Nanobody substitutions against a sigma-70 region 4 protein

The target is an RNA polymerase sigma-70 region 4 domain-containing protein from Methylophaga sp.

Target sequence: MTKIPSFIELKSILSTLTEKEARVIIARFGLKDRKAQTLELVGKSFGVTRERISQIEAKALPKLWTKALHLKAKPEDYLD

Starting nanobody, numbered sequentially rather than by an antibody scheme: EVQLVESGGGLVQAGGSLRLSCVASGITYVQIMMAWYRQPPGNERDWVATILLSLTRYADSVKGRFTVSRDNAKNTLYLQMNSLEPEDTATYYCWDFDHKIWGQGTLVTVSS

In silico complex, binder last:
């Protein structure tokens, strides 16, 4: 069985984002299908300009960074 | 089972460049947050760089010289090391924050 999921951790990290921001991030970086998409392609899919996607991403990424730091396990605790 | 395997280390003269790779196997989902650490001989493991999606942060000692990047299609994290100095000599490890595991390490030796 695959590990119980990065979906749980992904959902928790994404929880600081609006639904639209999360959808944009998932599509831009291919978090579910490993196929990152360009700003232009994502904009077309969402019916907005590439500039709007860029703005959404620029607002979302710092939120993810901050949340990930709060969830982050200290690597030194996992040394053998 | 998730495993990380580093490669690309070796002996290089000061001022030279190397690119390290960290290939993940056994993963189901795209890794969100990864890091590079290094352990100089006889010393503790020190942070080098972190990448979260497209955001990157670097230790002051490597800023401007090292670049972390990723190729999600290949499940690979890279560390491009330029302008290498003898003080960069260390075993380099990748760390996966999502799965909480270390790679086995790859040795980089920078000669003066």
């Amino acid at each position: 069985m695959t590990k119980i999921p990065s979906f749980i951790e992904l959902k928790s990290i994404l929880s600081t984002l609006t639904e639209k921001e999360a959808r944009v991030i998932i599509a831009r970086f291919g978090l579910k299908d490993r196929k990152a998409q360009t700003l232009e392609l994502v904009g077309k899919s969402f019916g907005v300009t590439r500039e709007r996607i860029s703005q959404i991403e620029a607002k979302a990424l710092p939120k993810l960074w901050t949340k990930a730091l709060h969830l982050k396990a200290k690597p030194e605790d996992y040394l053998d | 089972e998730v495993q990380l395997v580093e490669s690309g280390g070796g002996l290089v003269q000061a001022g030279g460049s190397l690119r390290l790779s960290c290939v993940a196997s056994g993963i189901t989902y795209v890794q969100i947050m990864m890091a590079w650490y290094r352990q100089p001989p006889g010393n503790e493991r020190d942070w080098v760089a972190t990448i979260l999606l497209s955001l990157t942060r670097y230790a002051d000692s490597v800023k401007g010289r090292f670049t972390v990047s990723r190729d999600n299609a290949k499940n690979t994290l890279y560390l491009q090391m330029n302008s290498l100095e003898p003080e960069d000599t260390a075993t380099y490890y990748c760390w996966d924050f999502d799965h909480k595991i270390w790679g086995q390490g790859t040795l980089v030796t920078v000669s003066s």

Every structure here, and the effect of every substitution, is inferred by computer prediction rather than measured.

Step 1 changes serine 54 to histidine in the binder's CDR2 loop and leaves predicted binding about the same. Both side chains rest against the target's Phe29, so the larger ring seems to add little to what serine provides. The starting design remains the running best.

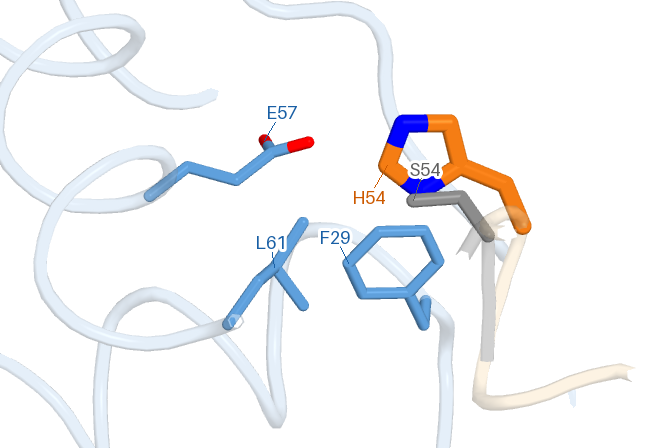
Serine 54 to histidine near target Phe29, Glu57 and Leu61, with the old side chain in gray, the new one in orange and target residues in blue. Each close-up shows one of several predicted models, with close polar atoms joined by dashes; the text goes by what most predictions agree on, which may be fewer bonds.

In step 2, phenylalanine 97 to leucine in CDR3 scores level with the running best. The phenyl ring lies against the target's Pro75, whereas leucine only grazes target Ala68 and Ala73, and the binder's Arg45 leaves target Leu79. The contacts do not explain why these losses are tolerated. Phe97 stays.

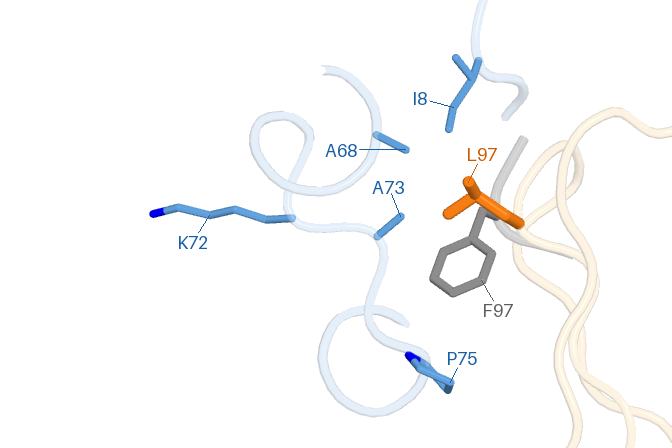
Phenylalanine 97 to leucine, with target Ala68, Lys72, Ala73 and Pro75.

Step 3 combines leucine 55 to isoleucine and arginine 57 to leucine in CDR2 with aspartate 98 to serine and lysine 100 to arginine in CDR3. The variant is expected to be a weaker binder and is dropped. In the running best, Leu55 and Arg57 both meet the target's Trp65, and Lys100 forms a salt bridge with target Glu9. The variant cannot be placed reliably on the target, so its contacts are unknown, and no single substitution can be blamed.

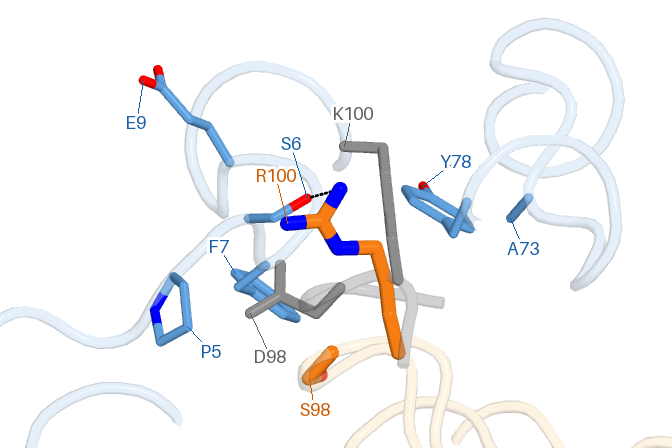
Lysine 100 to arginine and aspartate 98 to serine, with target residues including Glu9, Ala73 and Tyr78.

Step 4, leucine 52 to phenylalanine in CDR2, is predicted to boost binding. Leucine touches Leu64 and Trp65 on a target helix, and phenylalanine keeps both while reaching Ala68, a turn further along. The larger ring plausibly covers more of this nonpolar surface. Elsewhere, binder Ser54 gains a hydrogen bond to target Glu57 and binder Asp98 a salt bridge with target Lys72, while binder Asn75 loses its hydrogen bond to target Arg34. This variant becomes the running best.

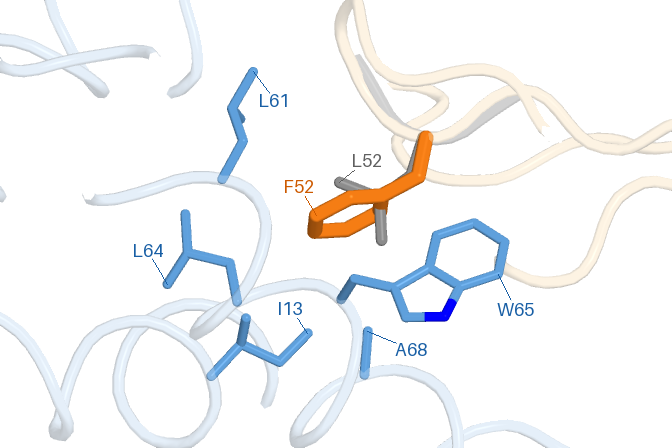
Leucine 52 to phenylalanine beside target Leu64, Trp65 and Ala68.

Step 5 changes leucine 55 to tyrosine, also in CDR2, and underperforms in silico. Tyrosine meets the same target residues as leucine, Leu61 and Trp65, but both polar links gained in step 4 disappear, as does the contact between binder Thr50 and target Trp65. A longer, more polar side chain may shift the binder without finding a new partner. Leu55 is retained.

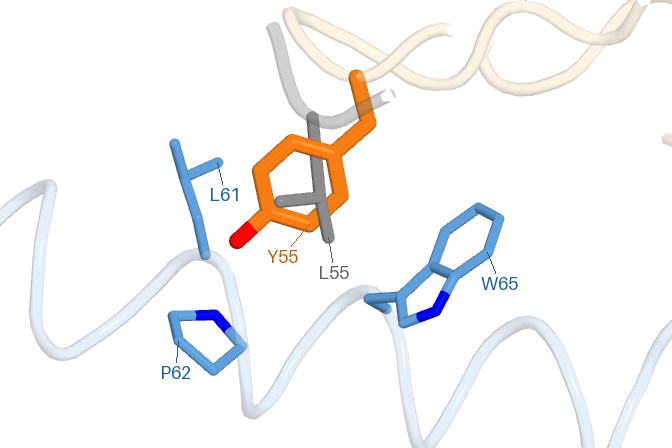
Leucine 55 to tyrosine beside target Leu61, Pro62 and Trp65.

With lysine 100 to valine in CDR3, step 6 scores above the running best and replaces it. By this stage the lysine has no salt bridge with target Glu9 and simply lies against target Ala73 and Tyr78. Valine keeps those two contacts, and the binder's framework Trp102 gains a hydrogen bond to the backbone of target Tyr78. A compact hydrophobic group probably suits this methyl and aromatic surface better than a flexible, charged chain.

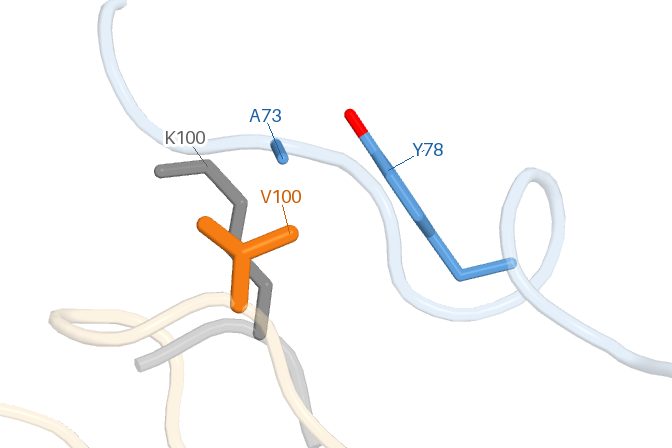
Lysine 100 to valine with target Ala73 and Tyr78.

Step 7 brings together valine 30 to leucine in CDR1, phenylalanine 52 to tyrosine and leucine 53 to phenylalanine in CDR2, and phenylalanine 97 to leucine in CDR3. The set is predicted to diminish binding sharply and is discarded. All four original residues make nonpolar contacts, including Val30 with target Leu31 and Leu53 with target Phe29 and Leu61. Enlarging three side chains at once could crowd the interface, but the prediction gives no trustworthy arrangement of the complex against which to check that idea.

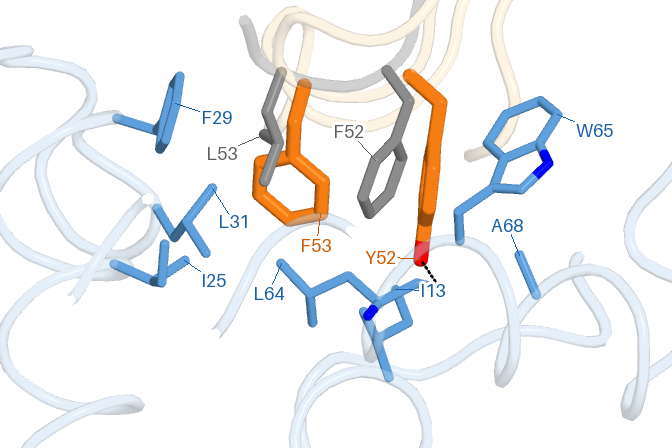
Leucine 53 to phenylalanine and phenylalanine 52 to tyrosine, with target residues including Phe29, Leu31, Leu64 and Trp65.

In step 8, arginine 57 to valine in CDR2 scores below the running best. Either residue touches the target's Trp65, and the losses appear elsewhere: binder Ile32 leaves target Lys72, binder Met33 leaves target Leu69, and the hydrogen bond gained in step 6 breaks. Arginine's long chain may lie along the indole ring in a way that short, branched valine cannot match without moving the binder. Arg57 stays.

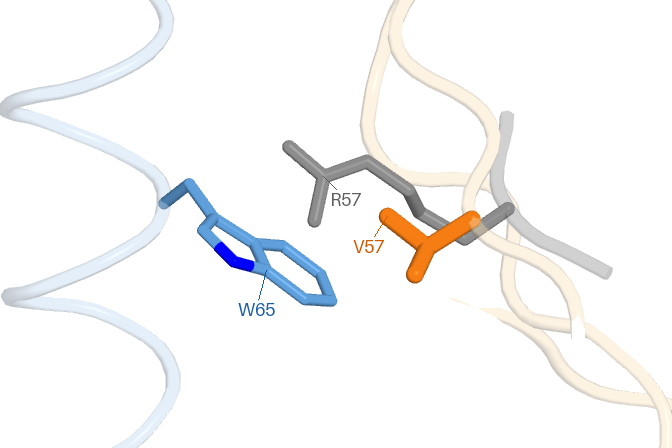
Arginine 57 to valine next to target Trp65.

Step 9, serine 54 to threonine in CDR2, makes no clear difference in silico and is not carried forward. Threonine keeps the contact with target Phe29 but lacks serine's hydrogen bond to target Glu57, while binder Val100 picks up target Lys3. The hydrogen bond may therefore be worth little, or its loss may be offset.

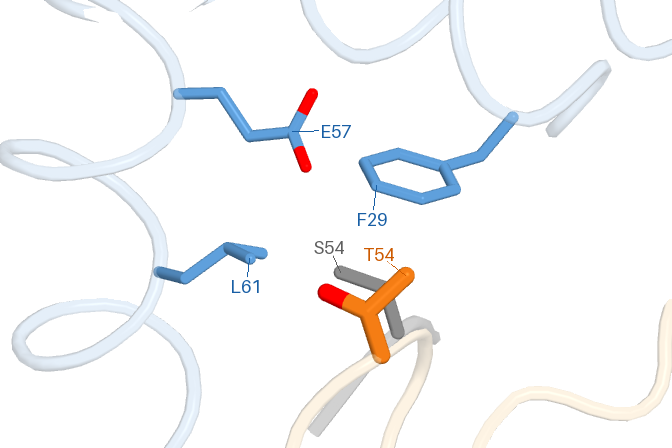
Serine 54 to threonine near target Phe29, Glu57 and Leu61.

Step 10 changes phenylalanine 52 to leucine, and the result is expected to be a weaker binder. Leucine still meets target Leu64 and Trp65 but no longer reaches Ala68. New CDR1 contacts with target Phe7, Ile8 and Arg34 apparently do not compensate. This agrees with step 4, now with Val100 in the binder, and the running best keeps Phe52.

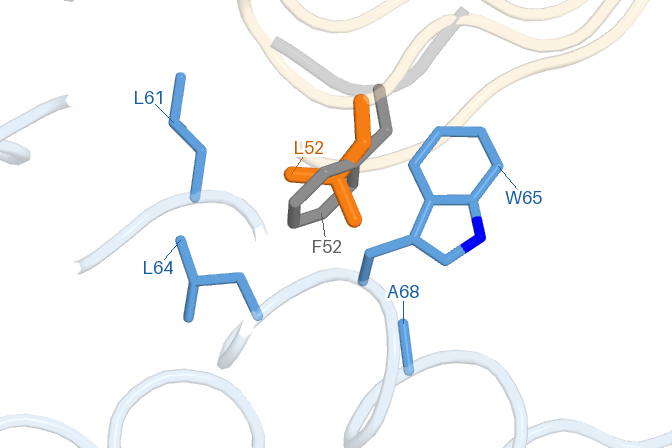
Phenylalanine 52 to leucine beside target Leu61, Leu64, Trp65 and Ala68.

Phenylalanine 97 to methionine, the CDR3 substitution of step 11, scores far below the running best and is dropped. The ring sits against target Lys72 and Pro75, while methionine touches Ala73 instead. The binder's Ile32, Met33 and Val100 also lose contacts along that stretch of the target. A flexible chain may support this region poorly, although leucine also gave up Pro75 in step 2 without a clear penalty in that earlier design, so losing the ring is not a full explanation.

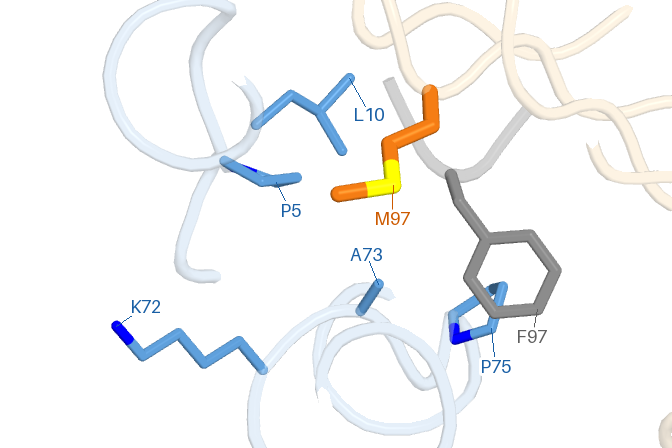
Phenylalanine 97 to methionine with target residues including Lys72, Ala73 and Pro75.

Step 12 changes serine 54 to tyrosine and underperforms by a wide margin in silico. Tyrosine preserves both the contact with target Phe29 and the hydrogen bond to target Glu57. However, binder Ile32, Met33 and Thr50 lose target Lys72, Leu69 and Trp65 respectively, while CDR1 gains contacts with target Ile8, Leu10 and Leu31. Since histidine and threonine are tolerated, tyrosine's greater length may be what unsettles the fit. Ser54 is retained.

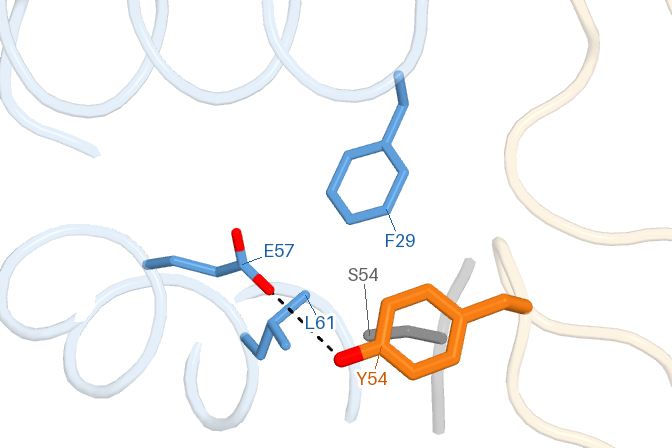
Serine 54 to tyrosine near target Phe29, Glu57 and Leu61.

In step 13, aspartate 98 to arginine in CDR3 is predicted to diminish binding. Aspartate forms a salt bridge with the target's Lys72, whereas Arg98 hydrogen-bonds to the backbone of target Ile8 and rests on target Leu10. Binder Phe52 also loses target Ala68. Reversing the charge seems to draw the loop away from the lysine toward less useful partners, and Asp98 stays.

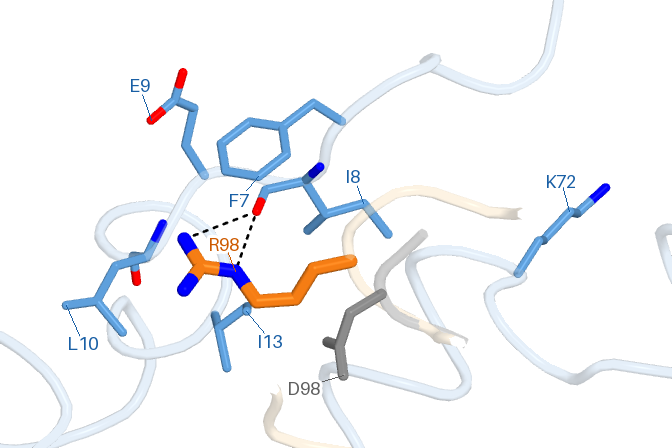
Aspartate 98 to arginine with target residues including Ile8, Glu9, Leu10 and Lys72.

Step 14 spans all three loops with valine 30 to lysine, phenylalanine 52 to isoleucine, arginine 57 to lysine and valine 100 to glycine. It is expected to give a much weaker binder and is discarded. Lys30 lacks valine's contact with target Leu31, Ile52 misses target Ala68, and Gly100 has no side chain to offer target Ala73 and Tyr78. Lys57 still touches target Trp65. Reduced nonpolar packing is a likely cause, but the substitutions cannot be judged separately.

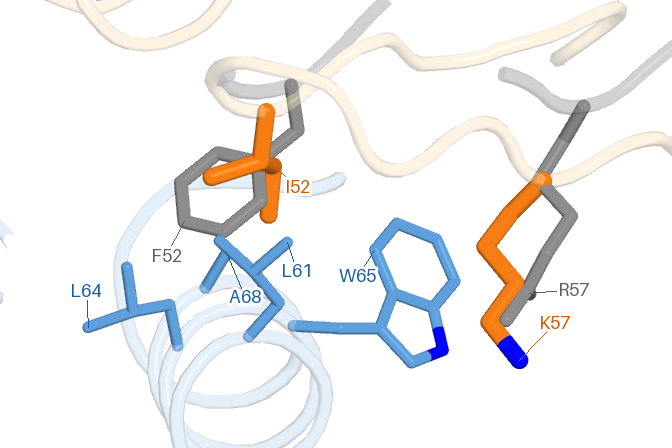
Phenylalanine 52 to isoleucine and arginine 57 to lysine beside target Leu61, Leu64, Trp65 and Ala68.

Step 15, threonine 50 to aspartate in CDR2, scores below the running best. Both residues contact the target's Trp65, and binder Ile32 loses target Lys72. A carboxylate is costly to shield from water and probably makes a poorer neighbor for the indole than threonine's methyl group does. Thr50 is kept.

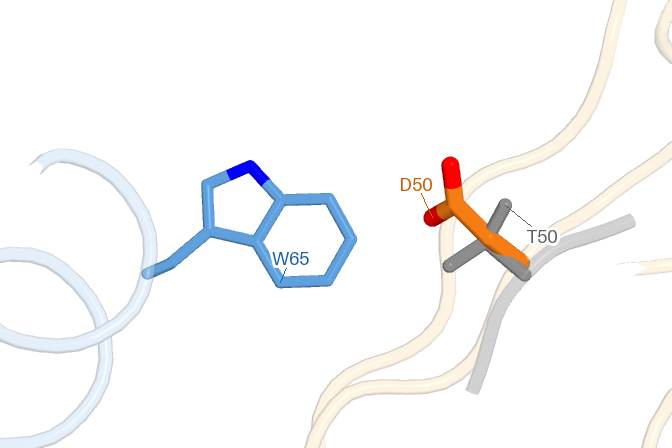
Threonine 50 to aspartate next to target Trp65.

Step 16 changes tyrosine 29 to histidine in CDR1 and outperforms the running best in silico. Tyrosine only skims the target's Ser6 and Arg34, while histidine settles against Ser6. The smaller polar ring may fit this loop more easily. Binder Asp98 also comes close to the like-charged target Glu9, which would normally be unfavorable, so the contacts explain the gain only in part. His29 is carried forward.

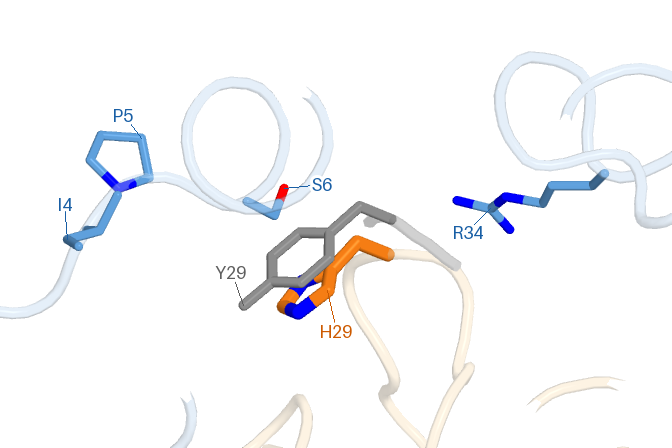
Tyrosine 29 to histidine with target Ile4, Pro5, Ser6 and Arg34.

In step 17, valine 100 to arginine in CDR3 is predicted to diminish binding greatly. Arginine keeps target Ala73 and Tyr78 and adds a salt bridge with target Glu9. Yet binder Ile32 and Met33 both leave target Lys72, and binder Trp102 loses its hydrogen bond to the backbone of target Tyr78. As with lysine, a long cationic chain appears to suit this spot less well than valine, even when it finds an opposite charge. Val100 stays.

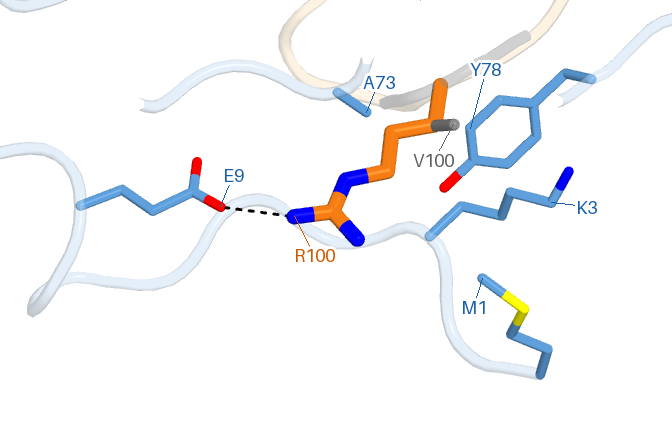
Valine 100 to arginine with target residues including Glu9, Ala73 and Tyr78.

Step 18 combines threonine 28 to tryptophan in CDR1, phenylalanine 52 to leucine and threonine 56 to valine in CDR2, and histidine 99 to aspartate in CDR3. The variant is expected to be a stronger binder and becomes the running best. Trp28, like threonine, only brushes target Arg34, neither Val56 nor Asp99 has a consistent target partner, and Leu52 gives up target Ala68. Binder Val30 regains target Arg34, but binder His29, Ile32 and Met33 lose target Ser6, Lys72 and Trp65 respectively. These contacts do not account for the gain. Leu52 alone scores lower in step 10, so the benefit can be assigned only to the combination.

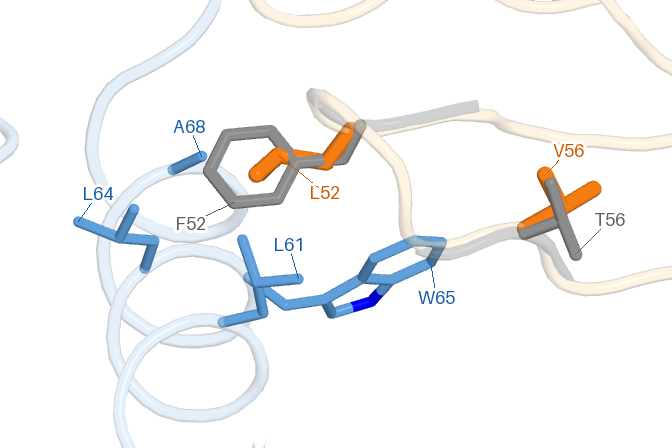
Phenylalanine 52 to leucine and threonine 56 to valine, with target Leu61, Leu64, Trp65 and Ala68.

The design from step 18 is the best overall. It is expected to be a much stronger binder than the starting nanobody, and its interface is predicted with confidence. It differs from the start by Trp28, His29, Val56, Asp99 and Val100, with position 52 back at leucine.

Final sequence: EVQLVESGGGLVQAGGSLRLSCVASGIWHVQIMMAWYRQPPGNERDWVATILLSLVRYADSVKGRFTVSRDNAKNTLYLQMNSLEPEDTATYYCWDFDDVIWGQGTLVTVSS

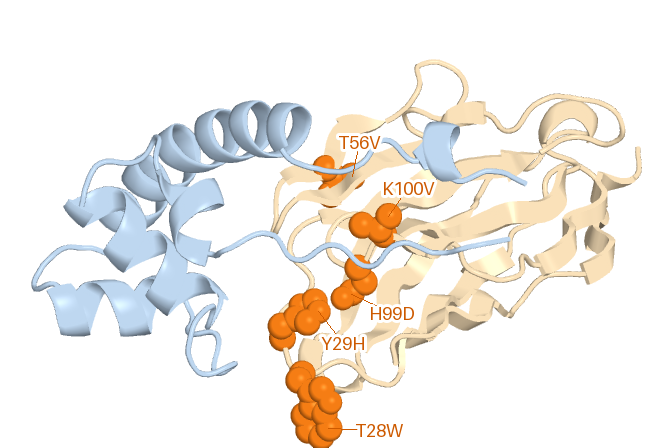
The whole final complex, with the target in pale blue, the binder in pale orange and the side chains that differ from the start as orange spheres.

The predictions favor a binder that covers two largely nonpolar areas of this target. One is the helical surface formed by target Phe29, Leu61, Leu64 and Trp65, met by the binder's Thr50, Leu52, Leu53, Ser54, Leu55 and Arg57. Here they prefer threonine to a charged aspartate at 50, leucine to tyrosine at 55, and long arginine to short valine at 57. Position 54 accepts serine, threonine or histidine. Position 52 suits a hydrophobic residue, with phenylalanine ahead in single comparisons even though the best design has leucine.

The other area runs from target Ala68 to Leu79 and is met by the binder's Met33, by Trp95, Phe97 and Val100 in CDR3, and by framework Tyr37, Arg45 and Trp102. The predictions favor a compact hydrophobic side chain at 100, an acidic one at 98 facing target Lys72, and phenylalanine at 97, where leucine is tolerated in the starting design. In CDR1, Val30 covers target Leu31, and histidine scores above tyrosine at 29.

The predictions argue against tyrosine at binder positions 54 and 55, methionine at 97, and positive charge at 98 or 100. Designs that gain contacts around target Ile8 and Glu9 while losing them around target Lys72 repeatedly score lower, so an added hydrogen bond or salt bridge is best judged alongside the packing that disappears with it.